# Mutational analysis of a nanobody designed against a Chitinophagaceae hydroxylase-domain protein

The target was an aspartyl/asparaginyl/proline hydroxylase domain-containing protein from Chitinophagaceae.

Target sequence: MQQEVALLESGLWKAHYNTAHYEGSWTILPLRSINGSIDNIISIHSAAAETIPAYKDTVLLQQCNYIRSVLAFFECEKTAVRLMKLHAGAVIKEHSDHDMRFEDGEVRLHIPVVTNAAVEFFLADERVPMQEGECWYLNLTLKHRINNFGNSDRIHLVLDCKVNDWIKKQFTTNTVLKKDFEEGQKPKQSKEEKLKIIAQLRLLNTTTALELADKMEKETE

Starting nanobody, numbered sequentially along the chain: EVQLVESGGGLVQPGGSLRLSCAASGSISSDLPKAWYRQAPGKGRELVAGITSSGNTLYADSVKGRFTISRDNAKNTLYLQMNSLRPEDTAVYYCAFNFIHIVGLGPGGYWGQGTLVTVSS

Here is the predicted structure of the unmutated complex.
């Protein structure tokens, strides 16, 4: 996966359409889109549409045999499939999305392709410790924010999937695993680590970064 | 209590072969998707091979043609046949059953503790 994504790095990445929600650069490369267009980066929730949009693989995905095998491994119908790049130093501000809950019949799955230790993802004020090659369901109707304080870009493969029996089985068996999730969410940042993060945020000097730095400073008091 | 126990790791010469096994104990559905991951020293965990409940397989490019994933659903056991081993295959190998992590419902999947494979002359 990383090799094929590296070949796409020179491609026409498009800025995320919610420009008020981030600072820095946050860009998208569509692999599966409405009518297979490389210009269409939007995902439409199928339950809200009166006509069913025709999602098709883009020419970019047709060149990625490994990523296509990854998509086929998920035995469900895919709508939008996108690579989403959060550039080094960029910040996605706290917000909530309006769809893509399991209960609503579609899910958004995140597979980190390239990440770094300075990437922080918060969902409902809890850190989500996503590592490369893992697959995560995130209920993004909850408040979330993401920071890339590293020196390298973060790239996720993002799959919008219709819920079917294959998805349901995996989601409904996970109640037994709640204990293991609590162990995976244990990184406490030391005071020294927090002060370094605050300093990095102030160097970025964006409105969102300064607000986060101020919030973290108050929490450290 | 579901446990995954890997076995079959060890020291092998370049060009050699190993067969890894992963046995599930406890009550777990045999039709979950299954995978092998590996983690080399100082590197992140990477997918090596996966197999779905319908038998579809997926391989990392670095192992395609050399490694074969298989399963025995009756025994709830996952296998990895590793041929033509290279020094860069040295890693701790982990098996996983059901690998979607779900925030708020607990982490997705069952993971083993890992088995070390060392390829050295």
């Amino acid at each position: 996966m990383q090799q094929e994504v590296a070949l796409l790095e020179s491609g026409l990445w498009k800025a995320h359409y919610n420009t008020a929600h981030y600072e820095g650069s946050w860009t998208i490369l569509p692999l599966r889109s409405i009518n297979g267009s490389i210009d269409n980066i939007i995902s439409i929730h199928s339950a809200a549409a009166e006509t069913i949009p025709a999602y098709k693989d883009t020419v970019l995905l047709q060149q990625c045999n490994y990523i296509r095998s990854v998509l086929a491994f998920f035995e469900c119908e895919k709508t939008a499939v996108r690579l989403m790049k959060l550039h080094a130093g960029a910040v996605i501000k706290e917000h909530s999305d309006h769809d893509m809950r399991f209960e609503d019949g579609e899910v958004r799955l995140h597979i980190p392709v390239v990440t770094n230790a300075a990437v922080e993802f918060f969902l409902a004020d809890e850190r989500v410790p996503m590592q490369e090659g893992e697959c995560w369901y995130l209920n993004l109707t909850l408040k979330h924010r993401i920071n890339n304080f590293g020196n390298s870009d973060r790239i996720h493969l993002v799959l919008d999937c219709k819920v079917n029996d294959w998805i349901k089985k995996q989601f409904t068996t996970n109640t037994v695993l709640k204990k293991d999730f609590e162990e995976g969410q244990k990184p406490k940042q030391s005071k020294e680590e927090k002060l370094k993060i605050i300093a990095q945020l102030r160097l970025l000097n964006t409105t969102t970064a300064l607000e986060l730095a101020d919030k973290m400073e108050k929490e450290t008091e | 209590e579901v446990q995954l126990v890997e076995s079959g790791g060890g020291l092998v010469q370049p060009g050699g072969s190993l067969r890894l096994s992963c046995a599930a104990s406890g009550s777990i559905s045999s039709d979950l998707p299954k995978a092998w991951y590996r983690q080399a020293p100082g590197k992140g965990r990477e997918l090596v091979a996966g197999i779905t409940s319908s038998g579809n397989t997926l391989y990392a490019d670095s192992v395609k043609g050399r490694f074969t994933i298989s399963r025995d659903n009756a025994k709830n056991t996952l296998y990895l046949q590793m041929n033509s081993l290279r020094p860069e295959d040295t890693a701790v190998y982990y098996c996983a059953f059901n690998f979607i992590h779900i925030v708020g419902l607990g982490p997705g999947g069952y993971w083993g503790q890992g088995t070390l494979v060392t390829v050295s002359s």

All structures and mutational effects were computed, and none was measured experimentally.

## 1. H101R+V103R

In the binder's CDR3, H101 lay against target E134 and W136 and formed backbone hydrogen bonds with C135 and Y137. Binder V103 contacted target L123, V128, W136 and L138. In our computational screen, H101R+V103R was predicted to weaken binding greatly. No reliable pose emerged, possibly because the loop could not accommodate two added positive charges beside a partly hydrophobic surface.

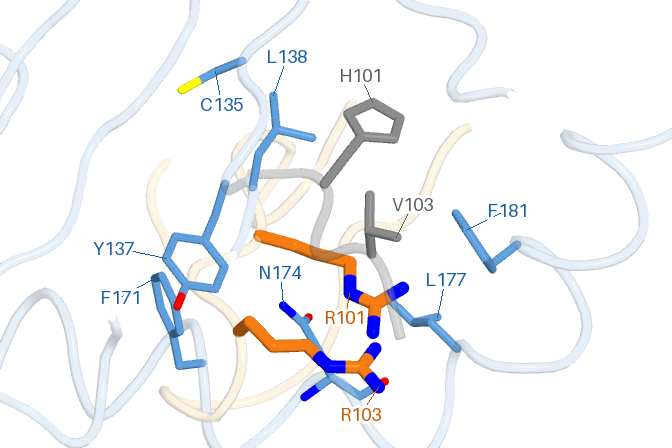
H101R+V103R overlaid on the earlier pose near target C135, Y137 and L138, with old side chains gray, new ones orange and target residues blue. Each close-up shows one of several predicted models, with close polar atoms joined by dashes; some don't hold up in repeat predictions, and the text doesn't count them.

## 2. P33T+H101R

P33 in CDR1 rested on target F73 and Q170, while binder H101 paired with the target strand at C135 and Y137. With P33T+H101R, the binder's predicted hold loosened sharply. The complex could not be modelled with confidence. R101 was shared with candidate 1 and so was a plausible cause, but neither candidate isolated it.

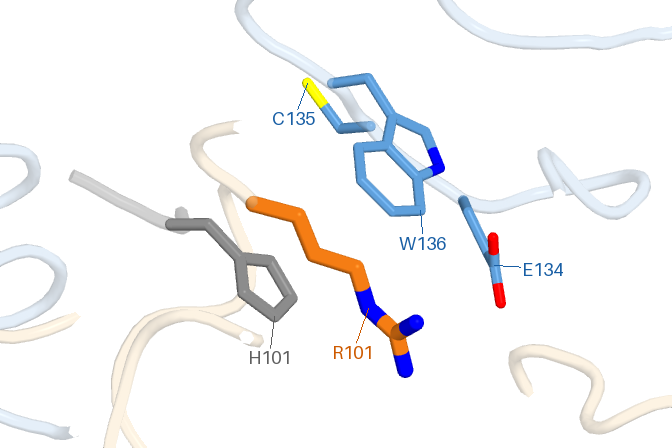
H101R beside target E134, C135 and W136.

## 3. S53Q+L105F

Two peripheral mutations were made, S53Q+L105F. S53 in CDR2 had grazed target E75 and W166, and L105 in CDR3 had brushed target N174, T175 and K178. The predicted outcome for binding was a decline. The binder's placement became uncertain, perhaps because the larger side chains crowded the interface rim.

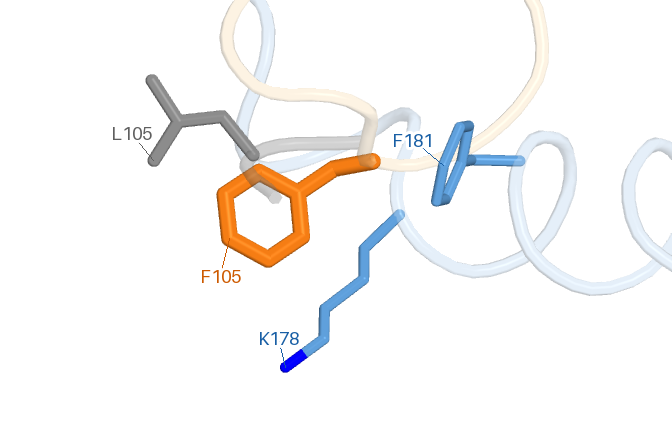
L105F overlaid on the earlier pose near target K178 and F181.

## 4. N98S+G109Y+Y110M

In CDR3, N98 hydrogen-bonded to target N174 and the Q170 backbone, G109 lightly touched target N174 and L177, and Y110 leaned on target L177. The screen predicted much weaker binding for N98S+G109Y+Y110M. No dependable pose was found. Serine may have been too short to preserve the hydrogen bonds, or tyrosine too bulky to replace glycine.

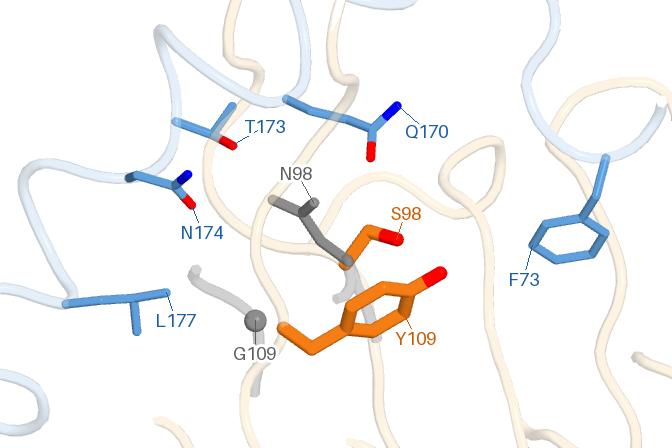
N98S+G109Y overlaid on the earlier pose near target Q170, N174 and L177.

## 5. S54E+G104N+G106L

S54 in CDR2 hydrogen-bonded to target E75. In CDR3, G104 had no persistent contact and G106 just reached target K178. With S54E+G104N+G106L, the modelled hold loosened markedly, and no clear binding mode remained. Glutamate probably repelled target E75, and losing both glycines may also have strained CDR3.

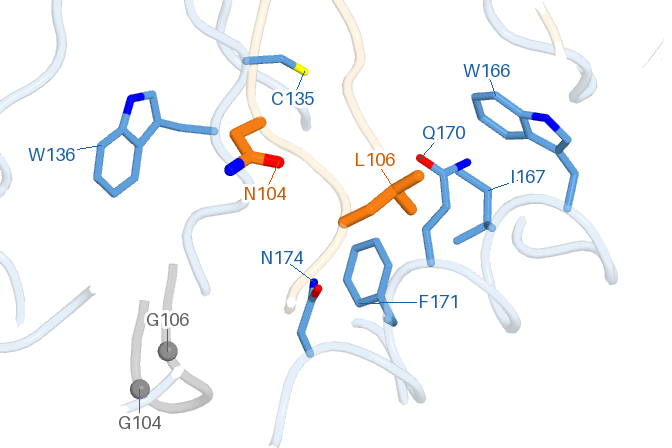
G104N+G106L overlaid on the earlier pose near target W136, W166 and F171.

## 6. L58V+N98V+H101S

The binder next received L58V+N98V+H101S. L58 in CDR2 had covered target helix residues Y66, S69, V70 and F73. In CDR3, N98 had bonded to target Q170 and N174, and H101 had lain along target E134 to Y137. The predicted outcome was a steep decline, with no trustworthy pose. Shortening three contacting side chains may have removed too much support. The starting design remained the running best.

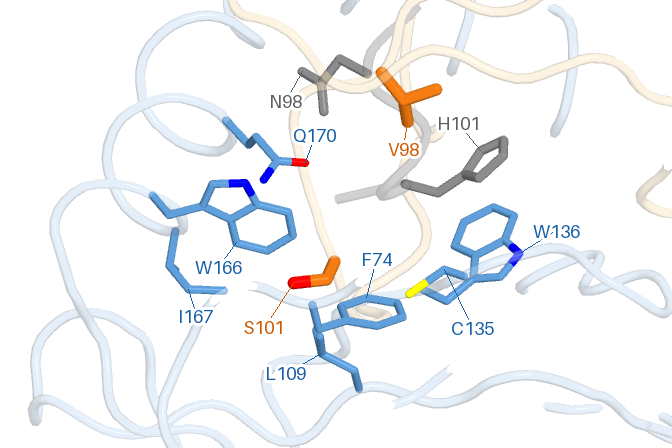
N98V+H101S overlaid on the earlier pose near target C135, W136 and Q170.

## 7. H101R+V103R+L105D

Binder H101 lay along the target strand at E134 to Y137, V103 sat on the target's hydrophobic patch around L123, and L105 skimmed target N174, T175 and K178. In our computational screen, H101R+V103R+L105D was predicted to strengthen binding, and the candidate became the running best.

The pose shifted. Binder R101 kept the backbone pairing and the contact with target W136, and added a salt bridge to target E134. Binder R103 touched target L123 and formed salt bridges with E126 and D180, while binder L32 gained contact with target K169. D105 had no stable partner on the target, yet it was the only difference from candidate 1. Its effect was therefore probably indirect, perhaps balancing the arginines' charge or altering the loop's shape.

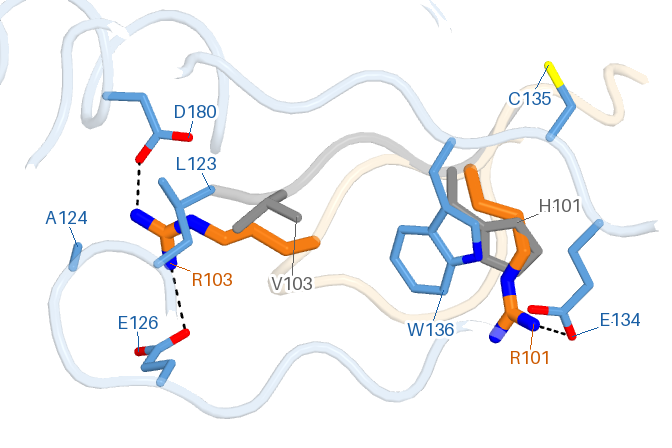
H101R+V103R with target L123, E126, E134, W136 and D180.

## 8. D31W+L32M+I102T

In CDR1, D31 formed a salt bridge with target K169, and L32 contacted target K169 and Q170. I102 in CDR3 nestled among target Y137, F171, N174 and L177. With D31W+L32M+I102T, the predicted hold loosened.

Binder W31 spread over target K169, Q170 and T173, but M32 only grazed T173. Binder T102 hydrogen-bonded to the target Y137 backbone and touched V176 and L177. Target E75 gained a hydrogen bond from binder S53 and lost one from N56. The new contacts apparently did not offset the lost salt bridge and reduced hydrophobic packing.

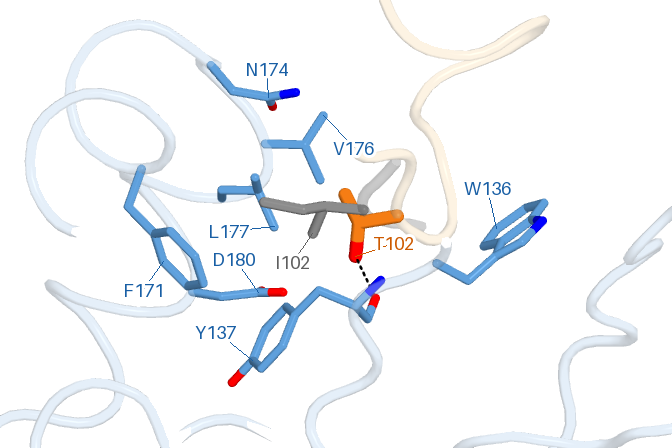
I102T with target Y137, F171, V176 and L177.

## 9. G50D+T57V+F99Y

The mutations G50D+T57V+F99Y clustered around target F73. G50 and T57 in CDR2 had touched it lightly, and F99 in CDR3 had pressed against both it and target F74. The computed outcome was a large decline in binding. No convincing pose was obtained, and an added carboxylate or hydroxyl may have been costly to bury against this aromatic patch.

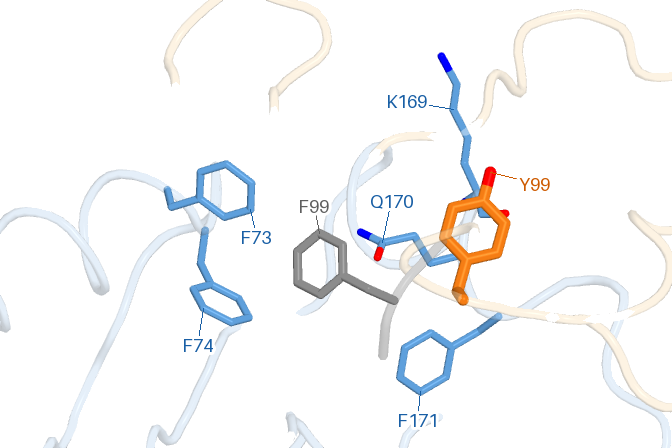
F99Y overlaid on the earlier pose near target F73, F74 and Q170.

## 10. R101P+R103W+Y110L

In CDR3, R101 paired with the target strand and bridged to E134, R103 bridged to target E126 and D180, and Y110 made marginal contact with target T173. The screen predicted that R101P+R103W+Y110L would weaken binding severely. The binder could not be placed reliably. Proline lacks the backbone NH used in strand pairing and tryptophan cannot form salt bridges, so both plausibly contributed.

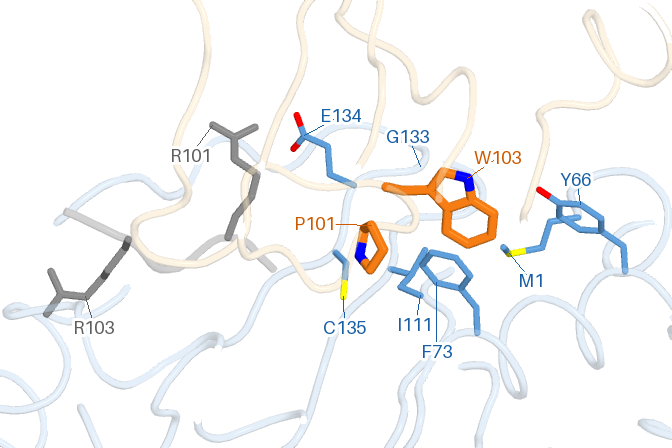
R101P+R103W overlaid on the earlier pose near target G133, E134 and C135.

## 11. Y59W+G106K

Y59 in CDR2 only brushed target Y66, and G106 in CDR3 now had no lasting contact. With Y59W+G106K, the binder's predicted hold tightened, and both mutations were carried forward. The binder's backbone gained hydrogen bonds from W59 to target Y66 and from F99 to target Q170, while K106 just reached target N174. These gains suggested a subtle reseating of the loops, although neither mutation was tested alone.

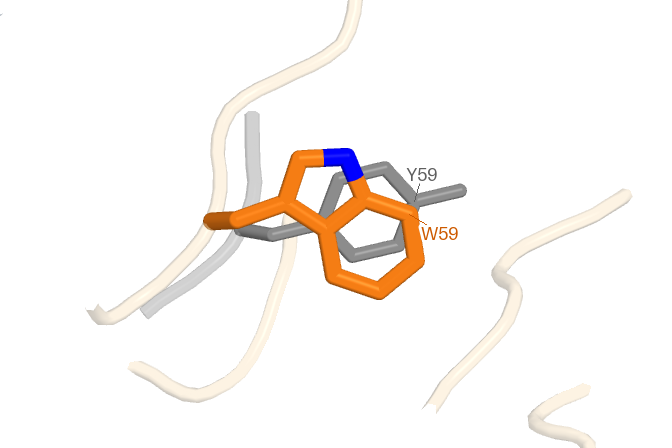
Y59W, with no target residue close enough to be drawn.

## 12. W59Y+R101H+R103V

Three starting residues were restored by W59Y+R101H+R103V. The binder's W59 backbone had bonded to target Y66, and the two arginines had formed salt bridges with target E134, E126 and D180. The predicted outcome was a pronounced decline, without a well-defined pose. Together with candidates 1 and 7, this suggested that the arginine pair and binder D105 depended on each other, although W59Y may also have contributed.

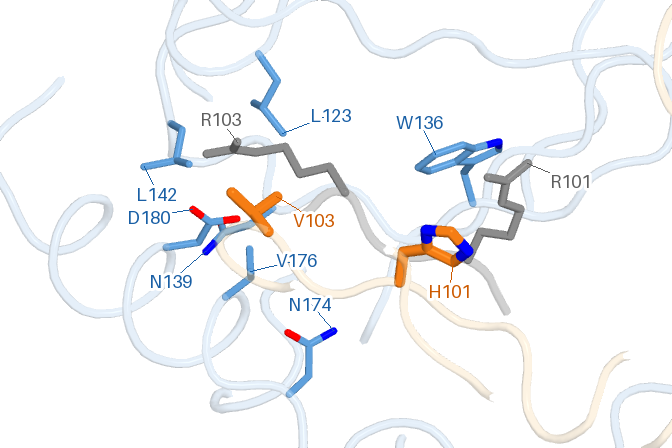
R101H+R103V overlaid on the earlier pose near target L123, W136 and D180.

## 13. I28V+W59Y+G109P

Neither I28 in CDR1 nor G109 in CDR3 consistently touched the target, whereas the binder's W59 backbone bonded to target Y66. In our computational screen, I28V+W59Y+G109P was predicted to weaken binding. Binder V28 and P109 still lacked stable contacts, Y59 merely grazed target Y66, and binder D31 lost its packing against target K169. The missing hydrogen bond at position 59 was a likely cause, consistent with candidate 11.

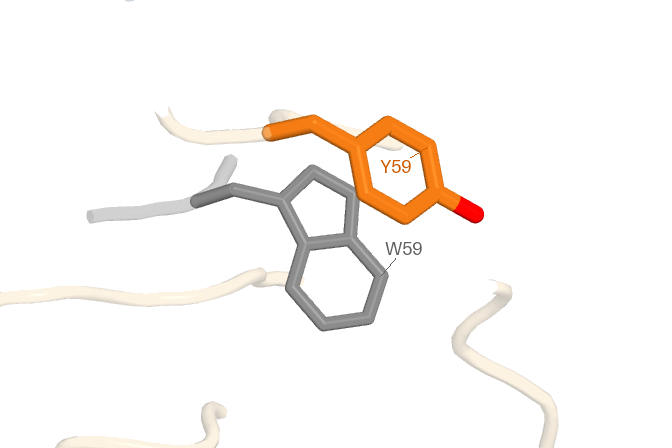
W59Y, with no target residue near enough to appear.

## 14. P33T+G108S+G109P

P33 in CDR1 sat against target F73, W166 and Q170. In CDR3, G108 skimmed target Q170 and G109 had no regular partner. With P33T+G108S+G109P, the modelled hold tightened, and the candidate became the running best.

Binder T33 retained contact with target F73 and hydrogen-bonded to Q170 through both backbone and side chain. Binder S108 and P109 made no persistent contacts. Elsewhere, the binder's D31 backbone bonded to target Q170, and binder T52 and I100 reached target W166. Target K169 lost its salt bridge with binder D31 and its packing with L32, and target E75 lost its hydrogen bond with binder N56.

Threonine offers a backbone NH and a hydroxyl that proline lacks, which may explain the gain, but its effect was not isolated. P33T had also appeared in candidate 2, where R101 without D105 may have masked any benefit.

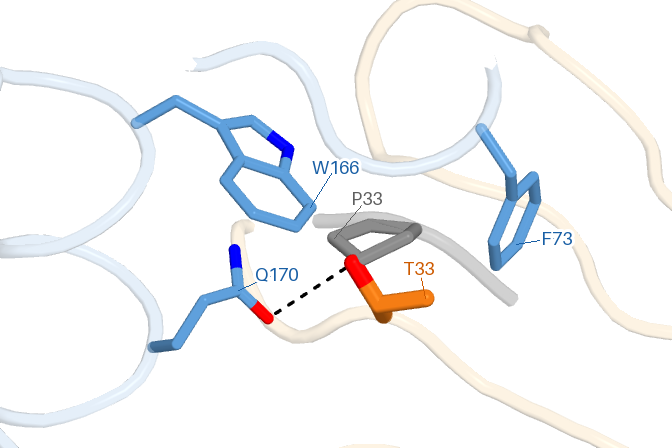
P33T with target F73, W166 and Q170.

## 15. I51F+S54H+N56K

CDR2 was altered by I51F+S54H+N56K. Binder I51 had lightly touched target F73, S54 had hydrogen-bonded to target E75, and N56 had bonded to the target A72 backbone while resting on F73. The predicted outcome was a major decline, and no credible pose remained. Larger side chains probably disrupted this close-fitting polar network. As in candidate 5, the loss of S54 could not be separated from the accompanying mutations.

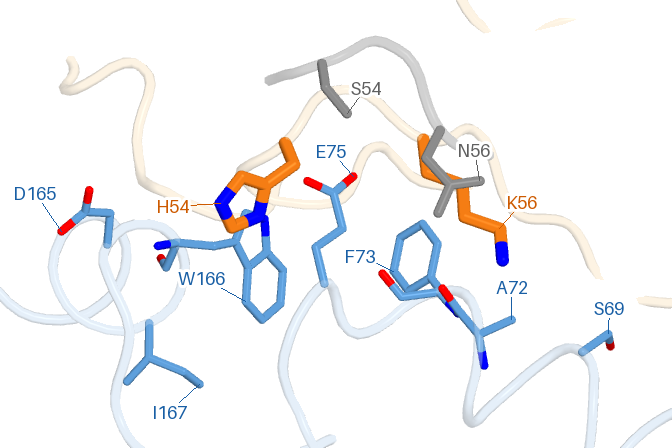
S54H+N56K overlaid on the earlier pose near target A72, F73 and E75.

## Final design and interface requirements

The overall best was candidate 14, which carried P33T+Y59W+H101R+V103R+L105D+G106K+G108S+G109P. Its interface was confidently modelled, and its predicted binding was far better than that of the starting design.

Final sequence: EVQLVESGGGLVQPGGSLRLSCAASGSISSDLTKAWYRQAPGKGRELVAGITSSGNTLWADSVKGRFTISRDNAKNTLYLQMNSLRPEDTAVYYCAFNFIRIRGDKPSPYWGQGTLVTVSS

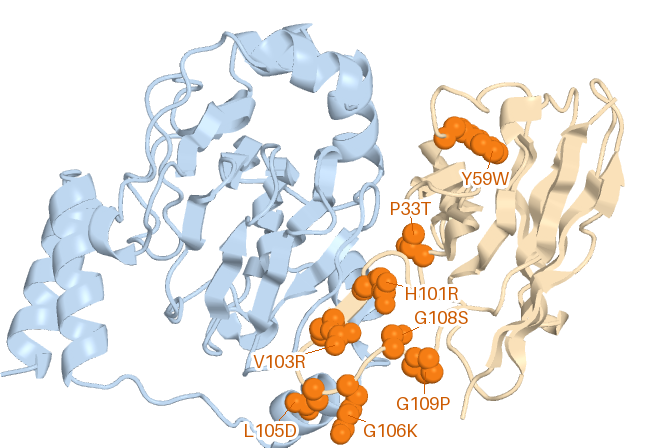
The final complex, with the target pale blue, the binder pale orange and side chains that differ from the start shown as orange spheres.

The predictions favored a hydrophobic core, with binder L58 and F99 around target F73, binder I100 against target F74, L109, W166 and F171, and binder I102 against target Y137, F171 and L177. Beside this core, they favored backbone pairing from binder position 101 to target C135 and Y137. Arginines at 101 and 103 were preferred only in the company of D105. Of their salt bridges, only that from binder R103 to target E126 persisted in the final model.

In CDR1 and CDR2, the predictions favored compact hydrogen-bonding residues: T33 for target Q170, T52 and S54 for target E75, and N56 for the target A72 backbone. Tryptophan appeared preferable to tyrosine at binder position 59. Because mutations came in groups, the liabilities remained inferences. The predictions argued against acidic or bulky residues near target E75, added polarity in the hydrophobic core, proline at binder position 101, replacement of binder N98, and extra positive charge at 101 and 103 without the nearby aspartate.